# Minibinder design against an archaeal MIP18 family-like protein

The site on this archaeal MIP18 family-like domain-containing protein is built mostly from loops, where nonpolar side chains lie among polar groups and exposed backbone. The chemical problem is to cover the nonpolar surface closely without depriving the polar groups of hydrogen-bond partners.

Target sequence: MIDEEKIINALKEIIDPHTGTSVYEMGLIRDLKVEEDYISLTFVPSSPFCPLGVQLSMQIKEKLQTLGDIGKINIKVEGHIQEKELNEMLSK

Starting design, a helical minibinder of 89 residues: SESIKERLRRIVRRRLRDDMDYLAEVLGEKSPEDVWEIMEEAIDYIVDNYPELVEALDELEDIEGSEEFDRFERLLAKEFAEIQRRRKS

Structure prediction before any mutation:
């Protein structure tokens, strides 16, 4: 069973290279919900035009998937020029 | 002195300079210059239609990093997408 602290620690390992600060500590993770059989969160990239937002969103999904079998992982991207495409990719 | 429109165009161009090839590719535009053309139209639209935001930006000595500029960037992405959609329809 995955707890919220383990999820938060995983998100703290994902570093925005421009700031040297994690996506979690920068406040880019919104609406984090950890249930018994799923995780949901909203990722809001710091810049709507930057390709780093694409890379970071994929890193978030990959990182959470490494935490074992936790059921479903729901990641929604808001505030990026590619958000529709990213949300389609992340839903798979 | 430099108008707020000119300042915003200069700031946005500088911030996106290294990403223009990426943007052209992912947005399906033929060239970075085509992306910039739409970007300038979007900037112009915001300057013409959001006077309170633009006035607040104009009062700032250091625009980047402000809450007002964050709002501007979010609006810019929205208006960019709308203009692009109209050109392709």
């Amino acid at each position: 069973m995955i707890d919220e602290e383990k999820i938060i620690n995983a998100l703290k390992e994902i570093i925005d290279p421009h700031t040297g600060t994690s996506v979690y500590e920068m406040g880019l993770i919104r609406d984090l919900k950890v249930e018994e059989d799923y995780i949901s969160l909203t990722f809001v990239p710091s810049s709507p035009f930057c390709p780093l937002g694409v890379q970071l969103s994929m890193q978030i999904k990959e990182k959470l998937q490494t935490l074992g079998d936790i059921g479903k992982i729901n990641i929604k991207v808001e505030g990026h020029i590619q958000e529709k495409e990213l949300n389609e990719m992340l839903s798979k | 002195s430099e108008s707020i429109k000119e300042r915003l165009r200069r700031i946005v161009r500088r911030r996106l300079r290294d990403d223009m090839d990426y943007l052209a590719e992912v947005l399906g535009e033929k060239s970075p210059e085509d992306v910039w053309e739409i970007m300038e139209e979007a900037i112009d639209y915001i300057v013409d239609n959001y006077p309170e935001l633009v006035e607040a930006l104009d009062e700032l000595e250091d625009i980047e990093g402000s809450e007002e500029f964050d709002r501007f960037e979010r609006l810019l992405a929205k208006e960019f997408a709308e203009i692009q959609r109209r050109r392709k329809s």

Initially, the binder surrounds target Phe49 with Leu16 from helix 1, Leu23 from helix 2, Met39 from helix 3, and Leu76 and Ala77 from helix 5. Helix 2 also reaches target Pro51, Ile81 and Gln82, while helix 5 meets target Pro48.

All structures and binding effects described here come from computation, not from measurement. Each trial mutates the reference, meaning the best binder so far, beginning with the starting design.

1. Y22H, L23I and A77Y alter helices 2 and 5. Binder Tyr22 lies against target Pro51 and Gln82 and hydrogen-bonds to the latter, Leu23 touches target Phe49, and Ala77 meets target Pro48 and Phe49. The variant scores below the reference. It has no reliably modelled position on the target, so contacts cannot explain the loss.

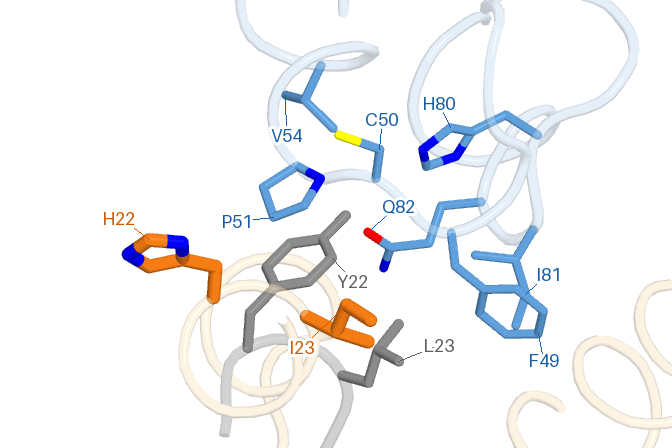
Y22H and L23I near target Phe49, Pro51 and Gln82, with old side chains gray, new ones orange and target residues blue. The close-ups each come from a single predicted structure, whose polar contacts are dashed; the text goes by what most predictions agree on, which may be fewer bonds.

2. V12M, P32T and A81L change positions in helices 1, 3 and 5 that make no consistent contact with the target. Together they are predicted to improve binding, and the variant becomes the reference. Met12 reaches target Phe49, binder Leu81 and Phe80 both meet target Ile81, and Thr32 stays out of contact. The longer side chains probably bury more nonpolar surface, though no single mutation can be credited.

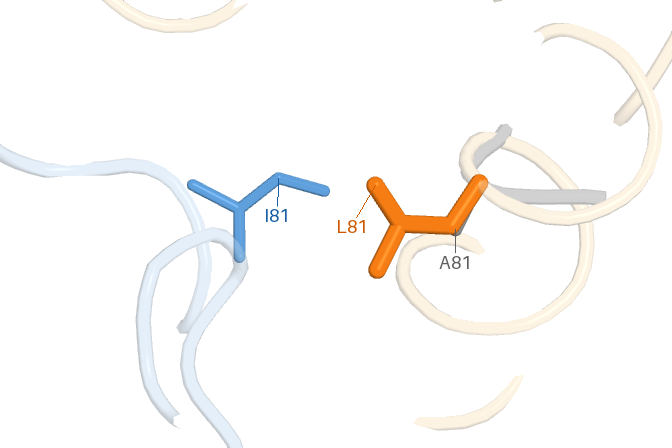
The binder's A81L mutation beside target Ile81.

3. L16F and Y22W enlarge binder Leu16, which touches target Phe49, and Tyr22, which contacts target Pro51 and Gln82. The pair is predicted to be strongly deleterious. Phe16 still meets Phe49, but Trp22 rests on target Cys50 and Pro51 without the Gln82 hydrogen bond. Binder Met12 loses Phe49 as Phe80 gains it, and binder Arg74 loses its bond to the backbone of target Pro45. The larger rings may disturb the surrounding fit.

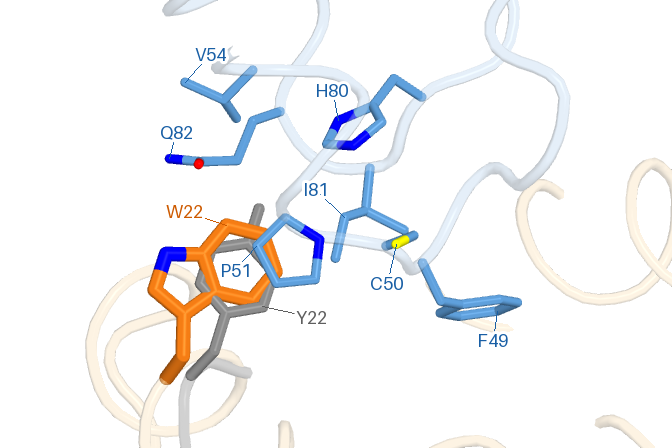
Y22W with target Cys50, Pro51 and Gln82.

4. Y22Q removes the ring lying against target Pro51 and Gln82, while L81W enlarges the leucine on target Ile81. By the score, the result is far inferior to the reference. No dependable model of the complex emerges, so lost ring packing and crowding by tryptophan remain conjectures.

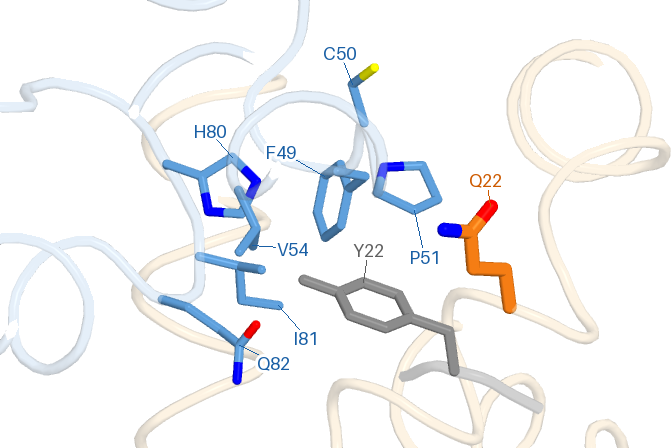
Y22Q near target Pro51, Ile81 and Gln82.

5. L23G and L76G remove two leucine side chains that contact target Phe49 from helices 2 and 5. This design scores far below the reference, and its placement on the target is uncertain. Glycine offers little nonpolar surface and tends to destabilize helices, so both the interface and the fold may suffer.

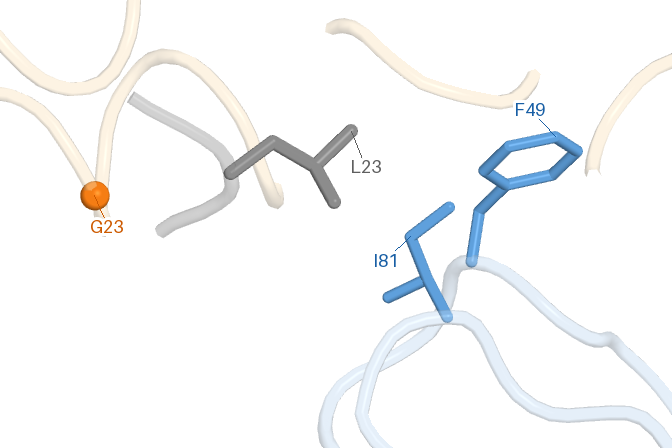
L23G near target Phe49 and Ile81, with the variant superimposed on the reference pose.

6. L23V and L76I exchange the same leucines around target Phe49 for beta-branched residues. The mutations are predicted to impair binding. Val23 touches target Phe49 and Ile81, but Ile76 only grazes Phe49. Although binder Asp19 and Tyr22 gain contacts, Met12 loses Phe49, and binder Leu27 and Phe80 lose target Ile81. Side-chain shape seems to matter here even when hydrophobic character is preserved.

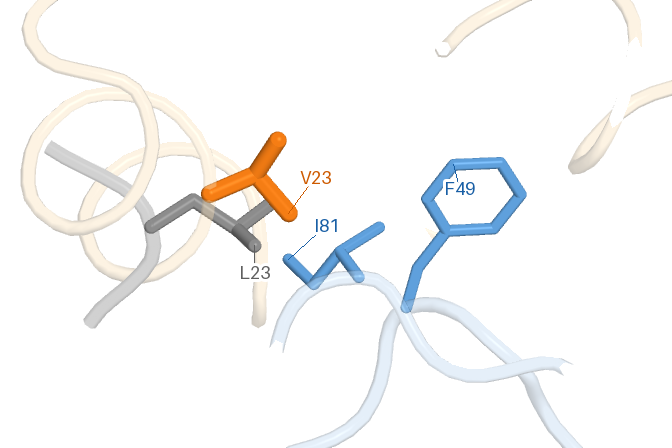
L23V with target Phe49 and Ile81.

7. Y22W, M39L and L81A replace the tyrosine on target Pro51 and Gln82, the helix 3 methionine on target Phe49, and the leucine on target Ile81. The combination is inferior by the score. Leu39 keeps the Phe49 contact, while Trp22 lies against target Cys50, Pro51 and Val54 and gives up Gln82. Ala81 has no stable partner. The missing hydrogen bond or the reduced cover on Ile81 could each contribute.

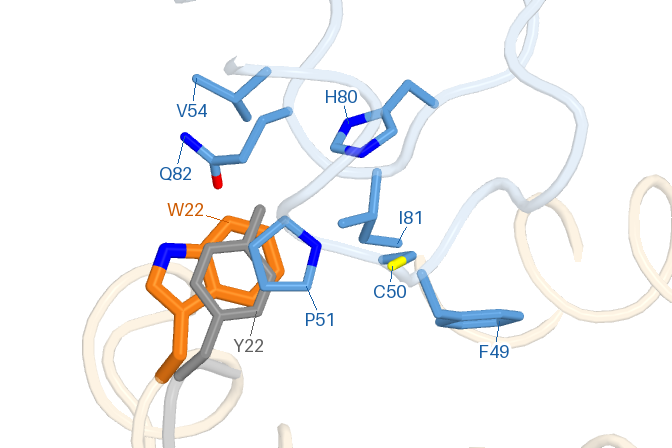
Y22W beside target Cys50, Pro51, Val54 and Gln82.

8. Y22V, M39I and L81P act on the same binder residues, which touch target Pro51 and Gln82, Phe49, and Ile81, respectively. The predicted effect is severely deleterious. The binder cannot be placed with confidence, leaving no contacts to interpret. Proline may distort helix 5, and valine has neither the reach nor the hydroxyl of tyrosine.

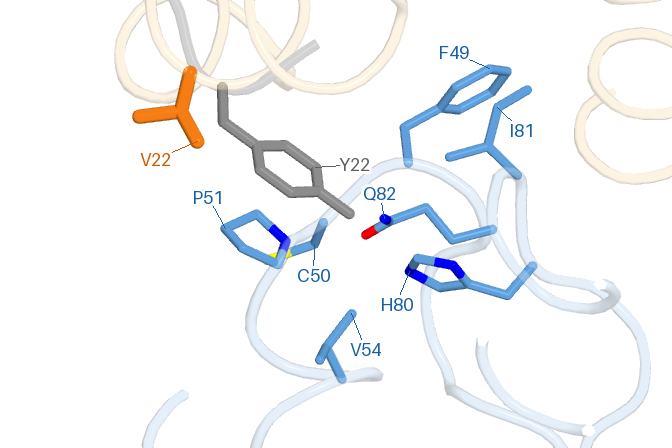
Y22V near target Pro51 and Gln82, with the variant overlaid on the reference pose.

9. D19N neutralizes a binder loop residue that brushes target Phe49, Cys50 and Pro51, and F80M replaces a helix 5 ring resting on target Ile81. The variant scores above the reference and takes its place. Asn19 remains peripheral, while Met80 meets Phe49. Binder Tyr22, Leu23 and Val26 gain target Ile81, although Met39 loses Phe49 and Ala77 loses target Pro48. Flexible methionine may let the helices settle better, or removing the charge may make the loop easier to bury.

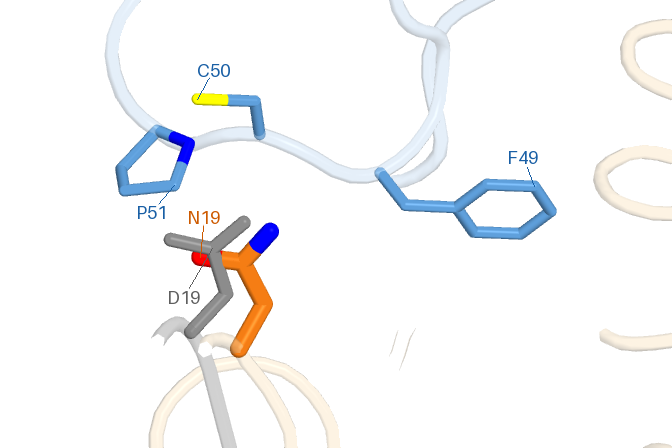
D19N beside target Phe49, Cys50 and Pro51.

10. Y22Q and R74Y replace binder Tyr22, now touching target Pro51, Ile81 and Gln82, and Arg74 of helix 5, which lies against target Val44 and Gly79. They are predicted to impair binding greatly. Gln22 makes only glancing contact with Pro51 and Gln82, without the hydrogen bond, and Tyr74 scarcely reaches target Pro48. Reduced packing at both positions is a likely cause.

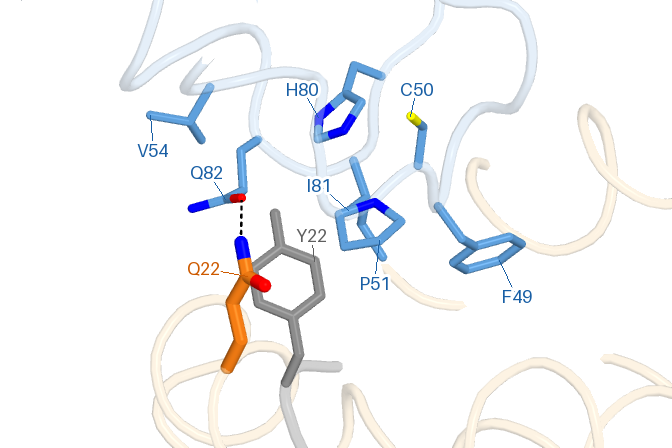
Y22Q with target Pro51, Ile81 and Gln82.

11. L16Y, Y22H and L23V change binder Leu16 on target Phe49, Tyr22 on target Pro51, Ile81 and Gln82, and Leu23 on Phe49 and Ile81. The design scores far below the reference. Tyr16 keeps Phe49 and hydrogen-bonds to target Ser47, and binder Arg74 bonds to the backbone of target Gly79. However, His22 retains only Pro51, Val23 retains only Phe49, and binder Met12 loses Phe49. The new hydrogen bonds apparently cannot compensate for these losses.

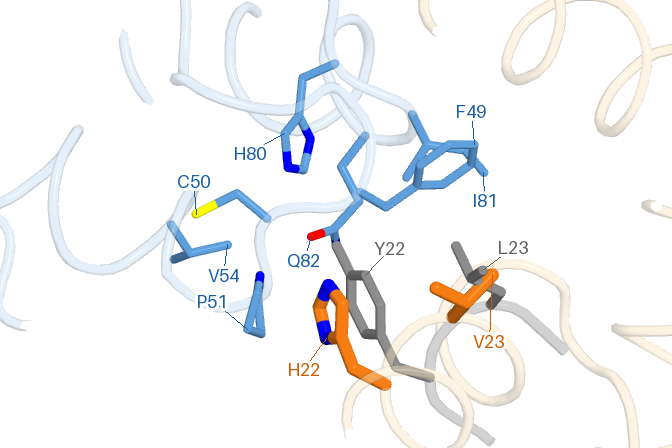
Y22H and L23V among target Phe49, Pro51, Ile81 and Gln82.

12. D70A and I83V shorten two helix 5 residues, neither in sustained contact with the target. The pair is predicted to be beneficial, and both mutations enter the reference. The new side chains also stay out of contact, while binder Ala77 gains target Ile81 and Leu27 loses it. These contacts do not explain the gain. An indirect effect, such as alanine's greater helix preference, is possible.

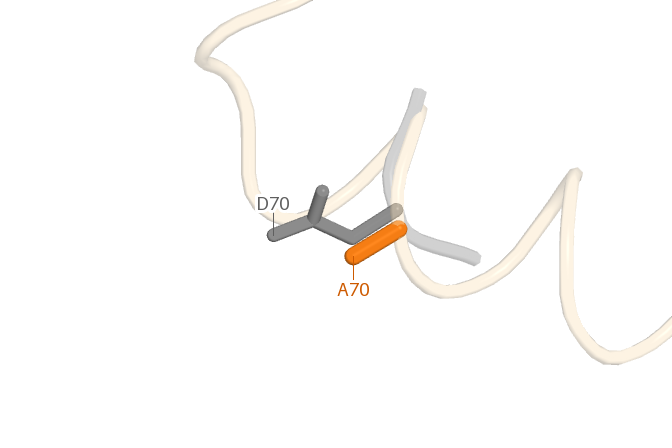
D70A on the binder, with no target residue near enough to draw.

13. E73S and L81V trim the helix 5 glutamate lying on target Pro48 and Phe49 and the leucine on target Ile81. The change is predicted to be roughly neutral, and the reference is kept. Ser73 only skims Pro48 and Phe49, whereas Val81 still contacts Ile81. This suggests that the glutamate's packing is dispensable and that a smaller aliphatic residue can serve at binder position 81.

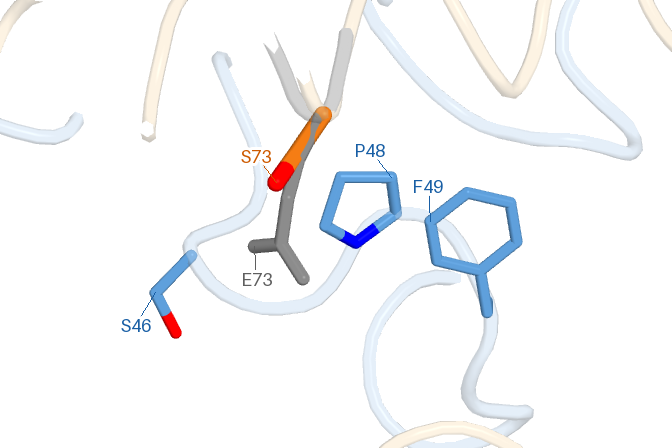
E73S near target Ser46, Pro48 and Phe49.

14. M12Y puts a ring in place of the methionine touching target Phe49, and L23V shortens the leucine spanning target Phe49 and Ile81. This variant is markedly inferior by the score. Both new residues contact Phe49, but binder positions 22 and 23 lose Ile81. Gains elsewhere include binder Leu27 on Ile81 and Tyr22 on target His80. Poorer fit around Phe49 is plausible, and the loss of Ile81 cannot be a general explanation, since Val23 touches it in trial 6.

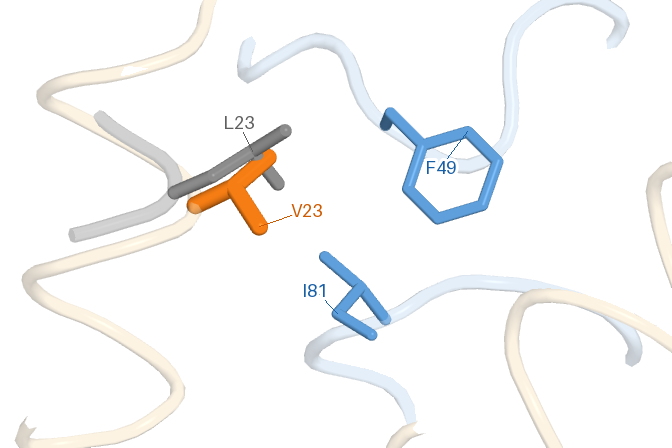
L23V beside target Phe49 and Ile81.

15. Y22M, L23K and L81F replace binder residues that all touch target Ile81. Leu23 also meets target Phe49, and Tyr22 spans target Phe49, Cys50, Pro51 and Gln82. The set is predicted to impair binding severely. The binder shifts, placing Met22 on target Val54 and Lys23 in a salt bridge with target Glu85, while Phe81 makes only faint contact. Binder Asn19 gains hydrogen bonds, but Leu16 and Val26 lose their partners. Putting a charge in a nonpolar position may drive the rearrangement.

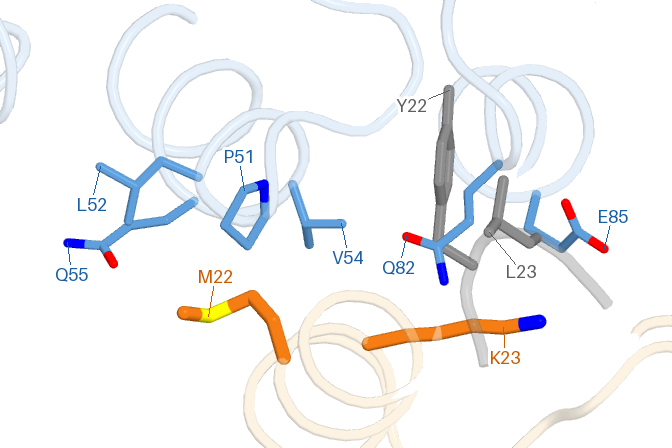
Y22M and L23K near target Val54, Gln82 and Glu85, with the reference binder superimposed on the new pose.

16. D21E, Y22W and A77L alter a helix 2 aspartate with no regular target contact, the tyrosine hydrogen-bonded to target Gln82, and the alanine against target Phe49 and Ile81. The result scores far below the reference. Trp22 touches all of tyrosine's partners plus target His80, but lacks the hydrogen bond. Leu77 adds target Pro48, while binder Leu23 and Leu81 lose target Ile81. The added bulk may displace neighbors, and broader contact seems a poor substitute for the original fit.

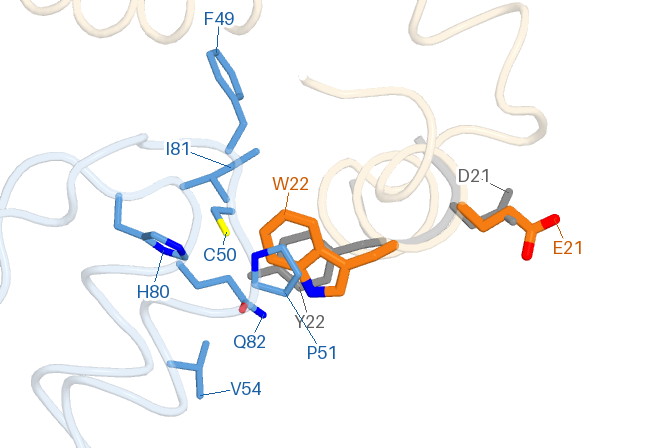
Y22W and D21E with target Phe49, Pro51, His80 and Gln82.

17. N19Y enlarges the loop residue that lightly touches target Phe49, Cys50 and Pro51, and L81N puts a polar residue in place of the leucine on target Ile81. The variant scores about level with the reference and is not carried forward. Tyr19 lies more fully against those same partners, Asn81 hydrogen-bonds to the Ile81 backbone, and binder Tyr22 loses Phe49. Both mutations may be tolerated, or their effects may cancel.

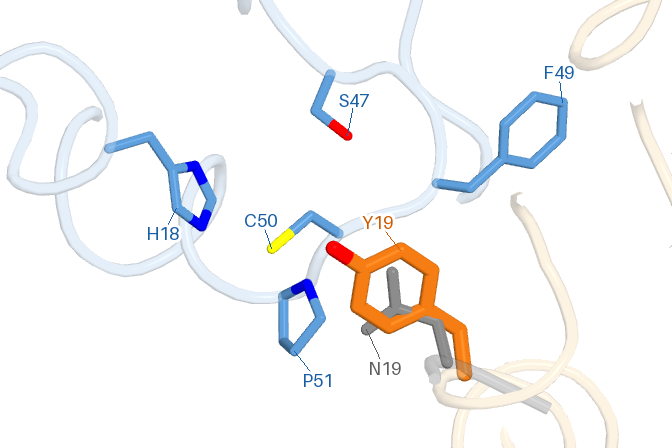
N19Y near target Phe49, Cys50 and Pro51.

18. E73M replaces the glutamate on target Pro48 and Phe49, and L81G removes the side chain on target Ile81. Together they are predicted to be deleterious. Met73 keeps only Pro48, Gly81 hardly reaches Ile81, and binder Ala77 gains target His80. Given the neutral result of trial 13, lost packing or helix stability from glycine is a reasonable inference, though methionine may share the blame.

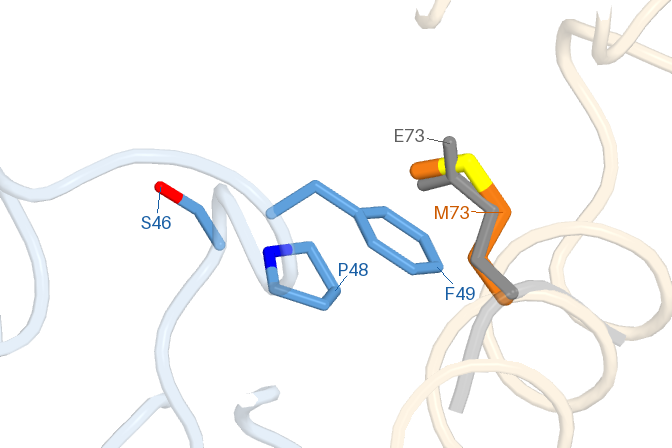
E73M with target Ser46, Pro48 and Phe49.

19. E40D in helix 3 and Q84S in helix 5 shorten polar residues that have no persistent target contact. They are predicted to be about neutral, so the reference stands. Neither replacement engages the target, which probably accounts for the lack of effect.

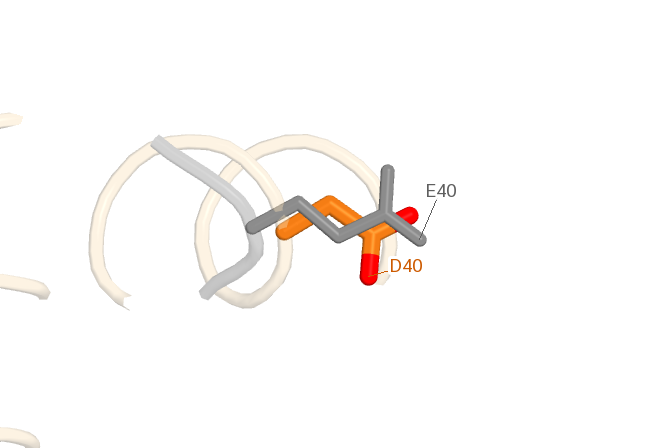
E40D on the binder, with no target residue within drawing range.

The best design overall is the variant from trial 12, which carries V12M, D19N, P32T, D70A, F80M, A81L and I83V. It scores far above the starting design, and its interface is modelled with confidence.

Final sequence: SESIKERLRRIMRRRLRDNMDYLAEVLGEKSTEDVWEIMEEAIDYIVDNYPELVEALDELEDIEGSEEFARFERLLAKEMLEVQRRRKS

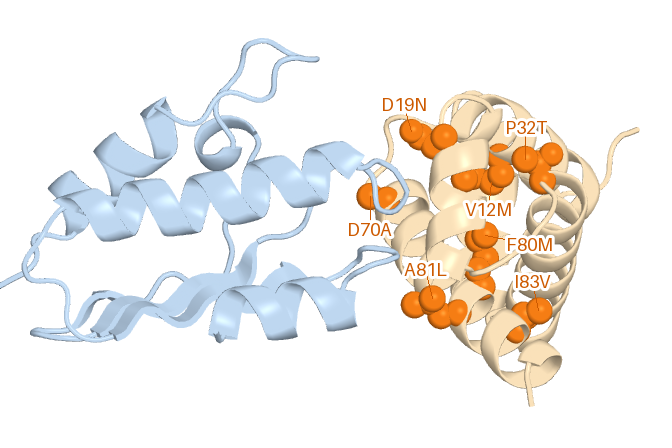
The whole final complex, with the target pale blue, the binder pale orange and side chains that differ from the start as orange spheres.

The predictions favor a closely fitted nonpolar surface around target Phe49 and Ile81. Binder Met12, Leu16, Leu76 and Met80 surround Phe49, Val26 and Leu81 cover Ile81, and Leu23 and Ala77 touch both. Leucine and methionine suit this surface, with a small residue at binder position 77. At binder position 22 the predictions favor tyrosine, which spans both target segments and hydrogen-bonds to Gln82. Every variant replacing Tyr22 or Leu23 scores lower, although neither is mutated alone.

There appears to be more freedom at the edges. Binder position 19 accepts asparagine or tyrosine, and position 73 accepts glutamate or serine. Position 81 fares best with a moderate side chain that engages target Ile81, through leucine or valine packing or an asparagine hydrogen bond. Binder Arg74 contacts target Val44 and Gly79 but sits near the like charge of target Arg30, a possible cost that no trial isolates.

The predictions disfavor combinations that put aromatic residues at binder positions 12, 16 or 77, beta branching at 23 or 76, a charge at 23, or glycine or proline in the contacting helices. They favor preserving the aliphatic fit and the Tyr22 hydrogen bond over adding bulk or new polar contacts at their expense.